# Editing a nanobody against holo-[acyl-carrier-protein] synthase

The starting design is a 115-residue nanobody, modelled against a largely helical patch of holo-[acyl-carrier-protein] synthase from Spirochaetia.

Target sequence: MILGLGTDIVENKRIARIFKRHGRHFLERIFTEEEIEYCLSHQDPVPYLAARFAVKEAAVKALNIRERIGLLYRDIEVAGRVYGKKKLRLNGRAGDIAENLGVKHHHLSLTHSDDLSVAVVIFES

Starting nanobody: QLQLVESGGGLVQAGGSMRLSCAASRNIGYMTVGWHRQAPGKQRELVAKIVVRGTDYADSVKGRFTISRDNTKNTVYLQMNSLKVEDTAVYYCAAFDFFRETTYWGQGTQVTVSS

Here is the predicted structure of the unmutated complex.
Amino acid sequence: MILGLGTDIVENKRIARIFKRHGRHFLERIFTEEEIEYCLSHQDPVPYLAARFAVKEAAVKALNIRERIGLLYRDIEVAGRVYGKKKLRLNGRAGDIAENLGVKHHHLSLTHSDDLSVAVVIFES
Amino acid sequence: QLQLVESGGGLVQAGGSMRLSCAASRNIGYMTVGWHRQAPGKQRELVAKIVVRGTDYADSVKGRFTISRDNTKNTVYLQMNSLKVEDTAVYYCAAFDFFRETTYWGQGTQVTVSS
């Protein structure tokens, strides 16, 4: 049974501007070290960062989180190998909410163009 | 839109301790947070901030002050020990939102250290 579905679209230039101005300080507030390492391994990390941010926002929507107090972006992690299947890891408050809802399976798809990054997240019992 | 409200200030004797709290009206978990202070006739200065790798402190407060945050309560704290008269100032909570590129400030709380 599908417990939730979320989508999000992120403008790559929004992430690019913030990253250019604030560097790693910005990244560390939003992304895990593994996410940062993966994204920075690419010649242009911005679409990869934007896609991962879109995943985090899509996951929040899929969990129907309306009150964000105590929610950390780093607690919603895109993990996996460069050439492997991307996996969603939930920790902290996001993990607790998913467990309380009875989430047993999650599905993640993300893509980007030059301008936009898009993510879809589905949670199943 | 984000409101920061400091509390816990007041009068304290030198050598004493005090804990400041800063409650936020919206999620600050993704923000850089810190405490600043402004003594009479001086410019506002950084006291402490929380970074991902740890905490940064002004040299004048190292070993005496501890900043912390409780994300479940959406609150930032400053534990101040071994207080000195020169610690007398208005203390401000600050949170920086990278997406809006905006620093939000509280109204401040007075800390007065008497000898």

Residues are numbered sequentially along each chain, without an antibody scheme. The structures and outcomes here are all computer predictions, and none has been measured.

All three binding loops meet the target. In CDR3, Phe96, Phe98 and Phe99 cover a surface that includes the target's His22, Phe26 and Phe53, while Glu101 pairs with target Arg17 and Arg21. In CDR1, Asn27 hydrogen-bonds to the backbone of a target loop, and Tyr30 lies against target Ile30 and Tyr73. CDR2 sets Val52 and Arg53 beside target Glu28.

Each candidate makes one edit to the template, meaning the best design so far, and is compared with it. An edit is carried forward only if it improves the prediction.

## 1. Val52Leu

The binder's Val52, in CDR2, rests against target Glu28 and Arg29, and leucine lengthens it by a carbon. The candidate is a far poorer predicted binder. It cannot be placed on the target with confidence, which may mean there is no room here for a longer side chain.

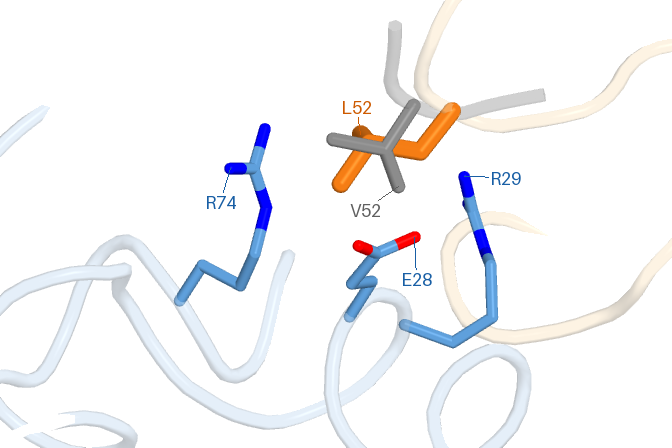
Val52Leu, with the old side chain in gray, the new one in orange, and target Glu28, Arg29 and Arg74 in blue. Here and below, any dashes link polar atoms that lie close in one sampled model; a bond that most other predictions lack is treated as absent in the text.

## 2. Phe98Ala

This edit strips away a CDR3 ring that touches target His22, His25, Phe26 and Arg29. The result is a much poorer predicted binder, with no reliable placement. A methyl group probably leaves bare most of the surface that the ring covered.

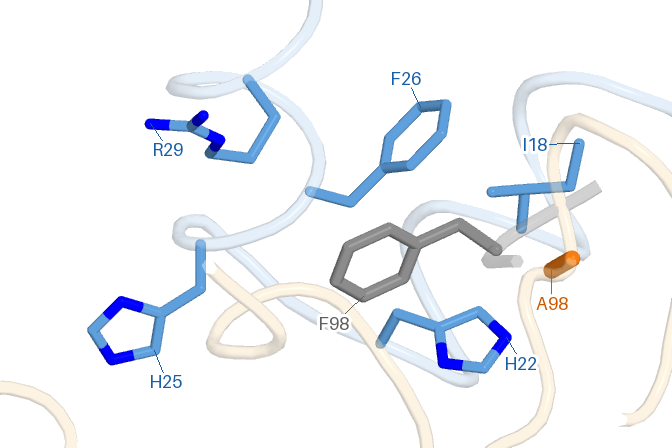
Phe98Ala among target Ile18, His22, His25, Phe26 and Arg29.

## 3. Glu101Gly

Glu101 in CDR3 forms salt bridges with target Arg17 and Arg21, and glycine removes its side chain entirely. This makes a far poorer predicted binder, and no convincing complex emerges. Losing the charge pairing is the likely cause, though glycine may also loosen the loop.

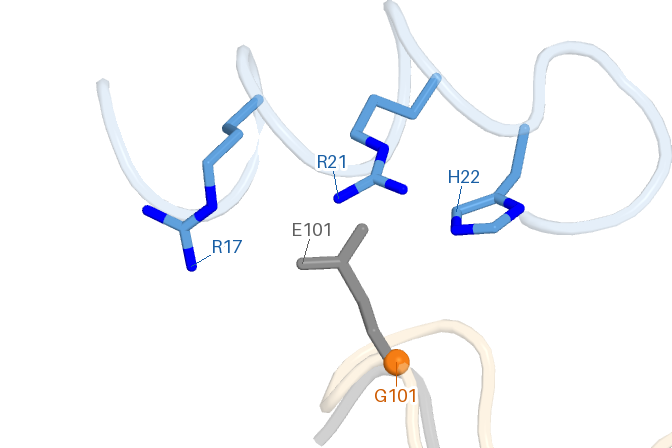
Glu101Gly laid onto the template's pose, near target Arg17, Arg21 and His22.

## 4. Met31Phe

Met31 in CDR1 only grazes target Arg29. With phenylalanine in its place, the nanobody is a much poorer predicted binder, and its position on the target becomes uncertain. So faint a contact does not explain the drop. Perhaps the rigid ring disturbs the shape of CDR1.

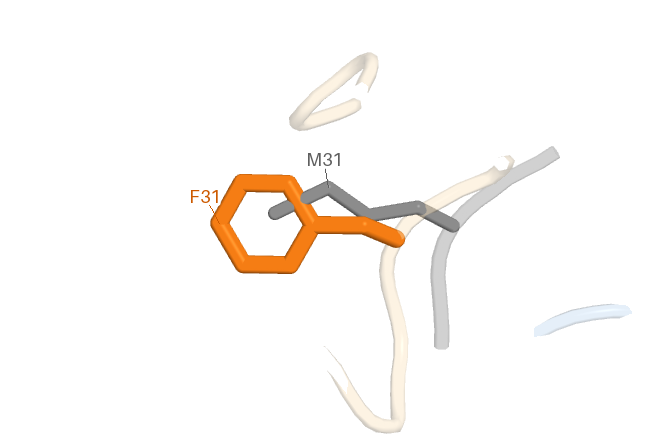
Met31Phe, with no target residue close enough to be drawn.

## 5. Val52Ala

Alanine trims the branches from the binder's Val52, which lies against target Glu28 and Arg29. The candidate is a better predicted binder and becomes the template. Ala52 still touches Glu28, and the binder's Arg53 now nestles against that glutamate as well as pairing with its charge. Given the leucine result, a small side chain seems to let CDR2 sit more snugly.

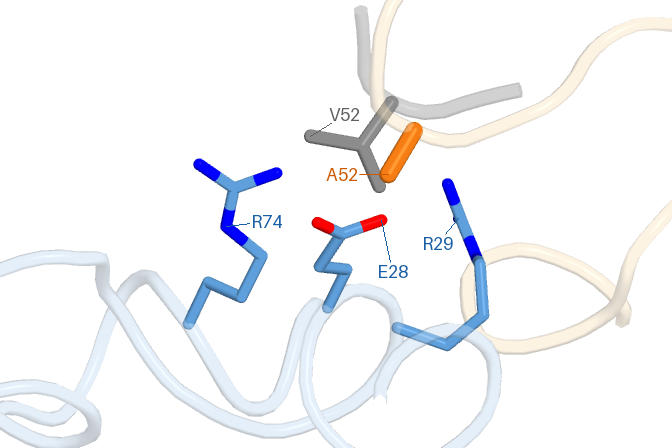
Val52Ala beside target Glu28, Arg29 and Arg74.

## 6. Glu101Asp

In the new template, the binder's Glu101 makes a salt bridge with target Arg21 and a hydrogen bond to His22. Aspartate keeps the charge on a chain one carbon shorter. It gives a far poorer predicted binder, with no dependable arrangement of the two proteins. Charge alone appears insufficient, and the carboxylate probably needs glutamate's reach.

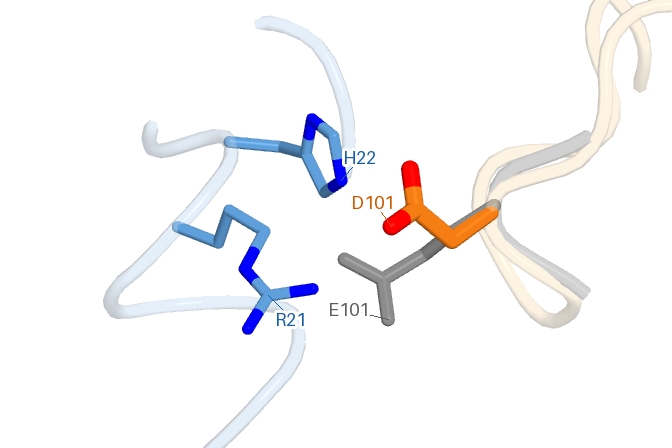
Glu101Asp laid onto the template's pose, near target Arg21 and His22.

## 7. Phe96Leu

Leucine replaces the CDR3 ring that leans on target His22. This candidate is a poorer predicted binder. Leu96 hardly reaches the histidine, and the binder's Glu101 loses its hydrogen bond to His22 and its close fit against Arg21. A new contact between the binder's Phe99 and target Arg14 does not compensate. The ring may both cover His22 and steady the neighboring interactions.

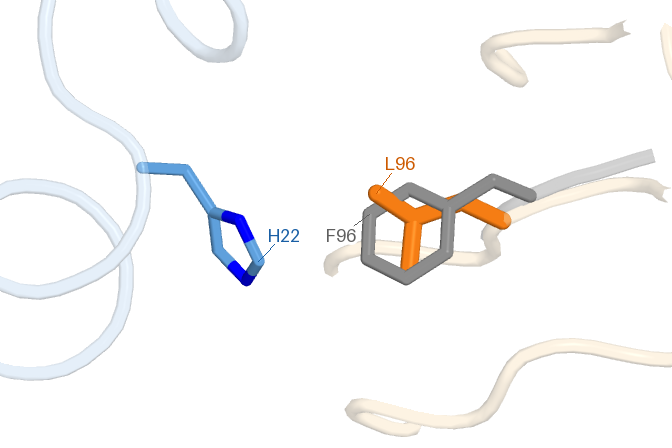
Phe96Leu next to target His22.

## 8. Thr32Asp

Thr32 in CDR1 makes only glancing contact with target Arg29, and aspartate gives the position a negative charge. The edit yields a better predicted binder and joins Ala52 in the template. Asp32 forms a salt bridge with Arg29 and a hydrogen bond to target His25, lying close against both. The gain plausibly comes from giving that arginine an oppositely charged partner.

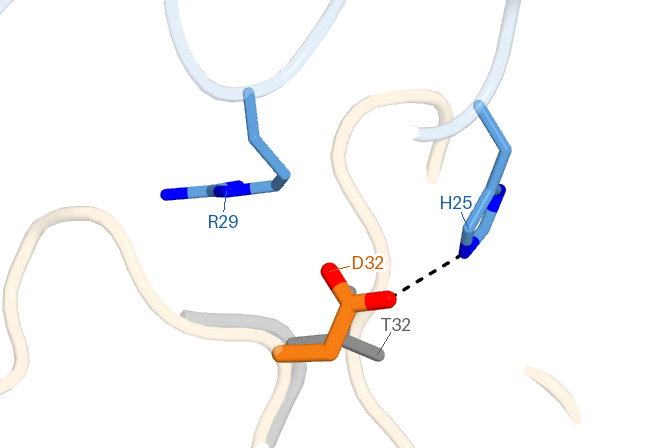
Thr32Asp with target His25 and Arg29.

## 9. Phe96Ser

The binder's Phe96, still resting on target His22, becomes a small, polar serine. What results is a far poorer predicted binder. Ser96 has no lasting contact with the target, although the backbone of the binder's Met31 gains a hydrogen bond to target Arg29. Together with leucine, this suggests that the less of His22 this position covers, the greater the cost.

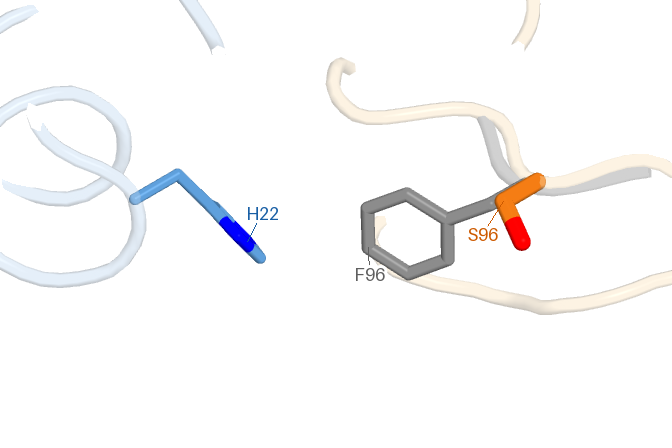
Phe96Ser next to target His22.

## 10. Phe98Val

Valine is a smaller hydrophobic substitute for the binder's Phe98, which spans target His22, His25, Phe26 and Arg29. The nanobody comes out a much poorer predicted binder. Val98 keeps the other partners but misses His25, and the binder's Tyr30 slips off target Ile30. Since alanine also fares badly, this site seems to need the breadth of a ring.

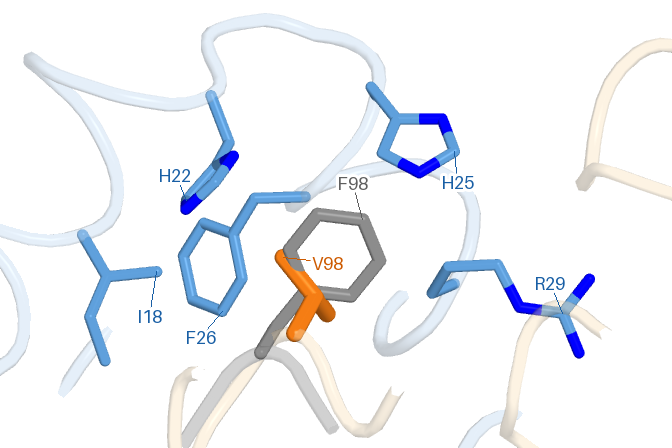
Phe98Val among target Ile18, His22, His25, Phe26 and Arg29.

## 11. Phe99Asp

Phe99 in CDR3 sits in a hydrophobic cluster of target Ile18, Phe26, Ile30 and Phe53. Swapping it for aspartate produces a far poorer predicted binder, which finds no trustworthy pose. A likely reason is that the carboxylate would have to shed water to enter this site, whose oily side chains offer little in return.

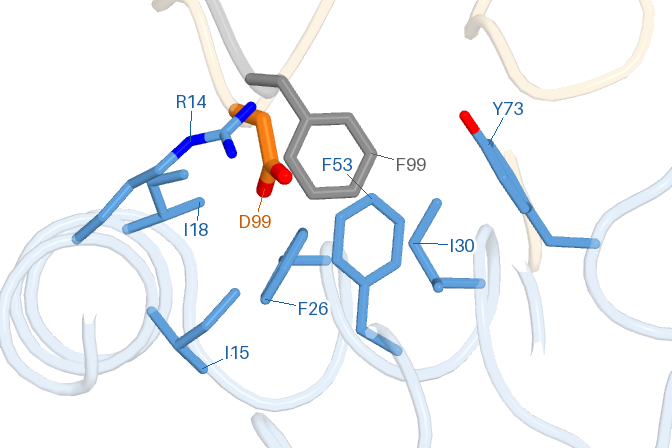
Phe99Asp laid onto the template's pose, with target residues including Arg14, Ile18, Phe26, Ile30 and Phe53.

## 12. Phe99Tyr

Tyrosine adds a hydroxyl to the same binder ring, amid target Ile18, Phe26, Ile30 and Phe53. The candidate is a poorer predicted binder. Of those partners, Tyr99 keeps only Phe53, turning instead to target Ile15 and hydrogen-bonding with Arg14. Elsewhere, the binder's Asn27 and Glu101 gain contacts while Tyr30 loses target Ile30. Accommodating the hydroxyl may draw the ring away from its hydrophobic seat.

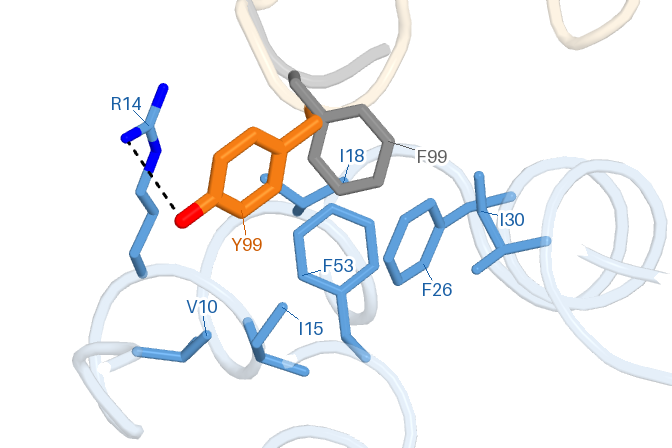
Phe99Tyr with target residues including Arg14, Ile15, Phe26 and Phe53.

## 13. Tyr30Phe

Tyr30 in CDR1 touches target Ile30 and Tyr73, and its backbone hydrogen-bonds to Arg29. Without its hydroxyl, the nanobody is about as good a predicted binder as before, so the template keeps tyrosine. Phe30 retains only the Tyr73 contact, which suggests that the hydroxyl and the lost contacts add little.

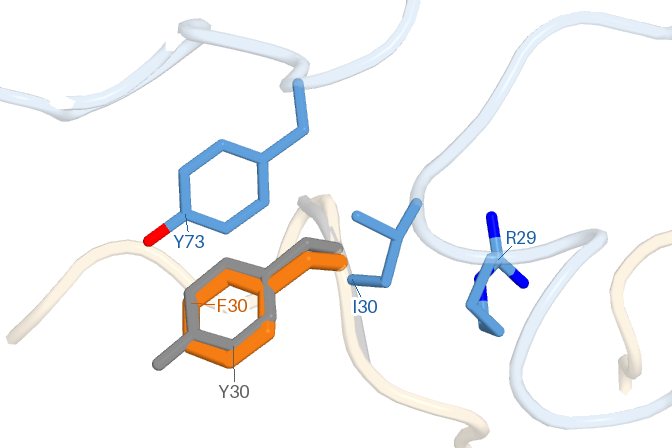
Tyr30Phe beside target Arg29, Ile30 and Tyr73.

## 14. Phe99Glu

Glutamate brings a longer acidic side chain to the spot where the binder's Phe99 meets target Ile18, Phe26, Ile30 and Phe53. This is a far poorer predicted binder. Glu99 forms a salt bridge with target Arg14 and a hydrogen bond to Tyr73, but keeps only Phe53 from the cluster and sits near the target's own Glu57. Lost hydrophobic contact and charge repulsion probably outweigh the new bonds.

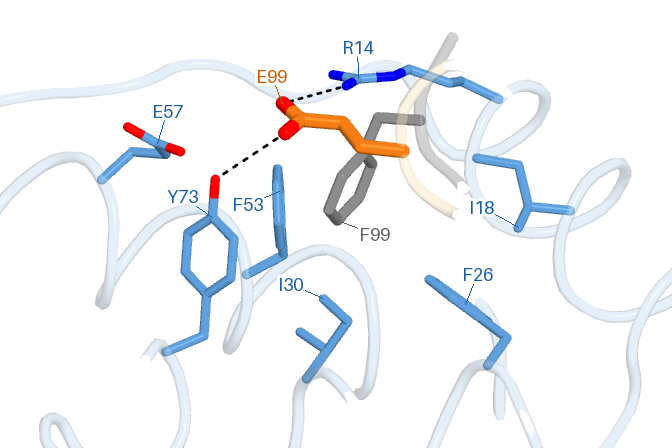
Phe99Glu with target residues including Arg14, Phe53, Glu57 and Tyr73.

## 15. Phe99Leu

Here a branched hydrocarbon replaces the binder's ring among target Ile18, Phe26, Ile30 and Phe53. The edit makes a better predicted binder and enters the template alongside Ala52 and Asp32.

Leu99 fits against target Ile30, Phe53 and Tyr73, and its backbone hydrogen-bonds to Arg14. The binder's Glu101 gains contact with target Ile18 and its Tyr30 loses Ile30, but both shifts also accompany tyrosine and glutamate at position 99, so they cannot alone explain the gain. More likely, leucine suits the shape of the site while bringing no polar group into it.

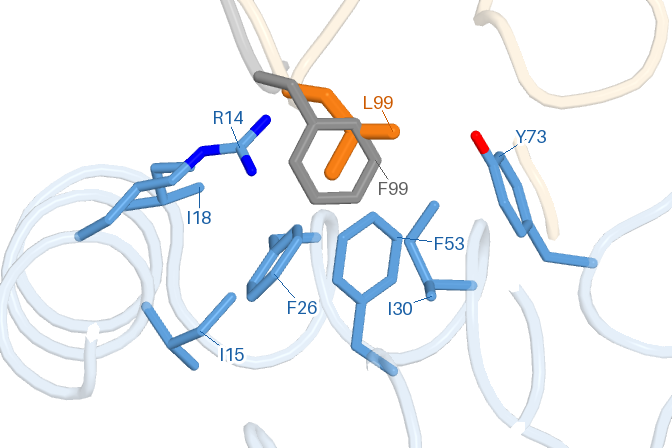
Phe99Leu with target residues including Arg14, Ile30, Phe53 and Tyr73.

## 16. Glu101Trp

The binder's Glu101 now pairs with target Arg17 and Arg21, touches Ile18 and hydrogen-bonds to His22. Replacing it with bulky, neutral tryptophan leaves a much poorer predicted binder with no well-defined placement. As with glycine and aspartate, the substitute presumably lacks the combination of charge and length that the arginines call for.

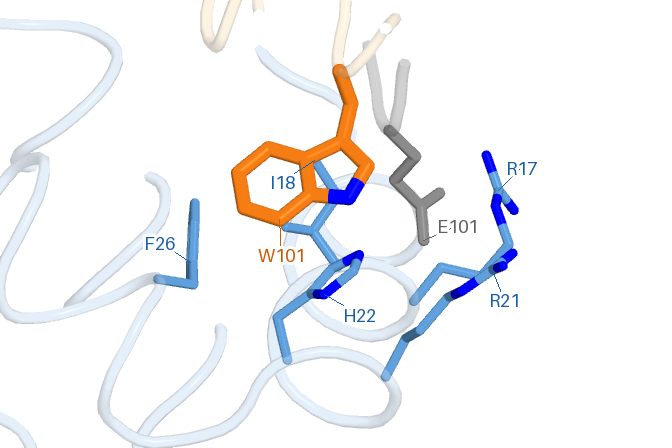
Glu101Trp near target Arg17, Ile18, Arg21, His22 and Phe26.

## 17. Asp32Arg

This edit reverses the charge of the binder's Asp32, the salt-bridge partner of target Arg29. A poorer predicted binder results. Arg32 only skims Arg29, and the binder's Ala52 loses the contact it has with that arginine in the current template, though Tyr30 regains target Ile30. This supports the idea that negative charge is what helps at position 32.

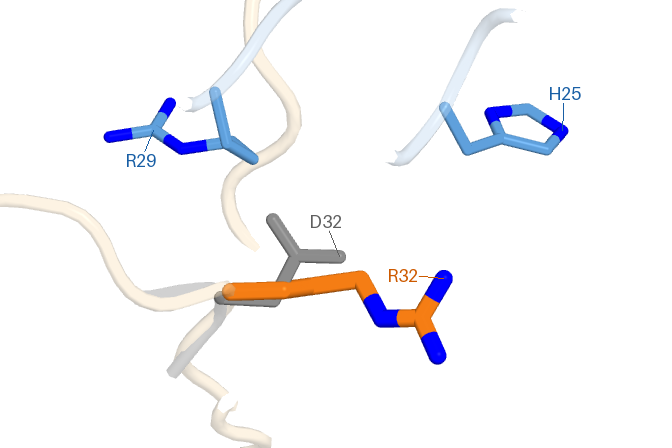
Asp32Arg with target His25 and Arg29.

## 18. Met31Tyr

Tyrosine replaces the flexible Met31 of CDR1, which just brushes target Arg29. The candidate is a poorer predicted binder, and methionine stays. Tyr31 makes the same faint contact, so the interface offers no explanation. With phenylalanine also unfavorable on an earlier template, a ring here may fit badly within the nanobody itself.

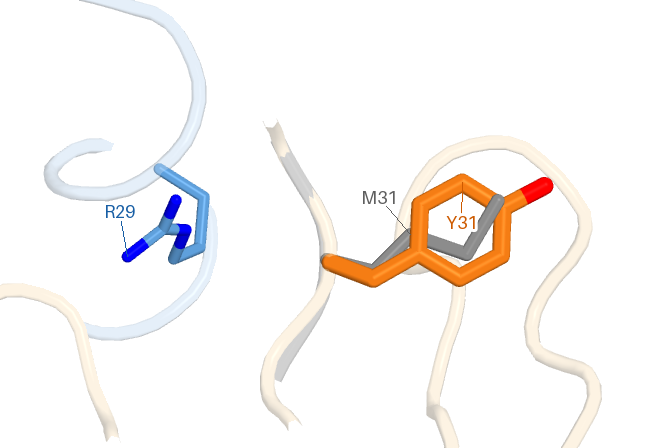
Met31Tyr near target Arg29.

## The best design and what the target wants

Candidate 15 is the best of the series. It carries Thr32Asp, Val52Ala and Phe99Leu, has a confidently modelled interface, and is a far better predicted binder than the starting design.

Final nanobody: QLQLVESGGGLVQAGGSMRLSCAASRNIGYMDVGWHRQAPGKQRELVAKIVARGTDYADSVKGRFTISRDNTKNTVYLQMNSLKVEDTAVYYCAAFDFLRETTYWGQGTQVTVSS

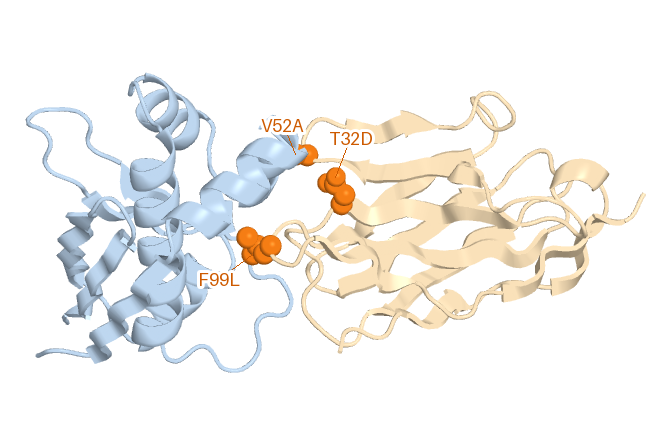
The whole final complex, with the target in pale blue, the binder in pale orange, and the side chains that differ from the start as orange spheres.

The predictions favor a hydrophobic center supplied by CDR3. Phenylalanine is preferred at binder positions 96 and 98, the first over target His22 and the second spanning His22, His25, Phe26 and Arg29. Position 99 does best with a nonpolar side chain against target Ile30 and Phe53, with leucine ahead of phenylalanine.

Around that center, they favor acids that reach the target's arginines: Glu101 for Arg17 and Arg21, and Asp32 for Arg29. Binder position 52 is best kept small, next to the salt bridge from Arg53 to target Glu28, while position 30 accepts either tyrosine or phenylalanine. The binder's Asn27 holds the target loop at Arg68 and Leu71, though no edit tests its importance.

On these predictions, the things to avoid in the binder are smaller side chains at 96 and 98, polar or acidic groups at 99, extra bulk at 52, aromatic rings at 31, a positive charge at 32, and any loss of charge or reach at 101.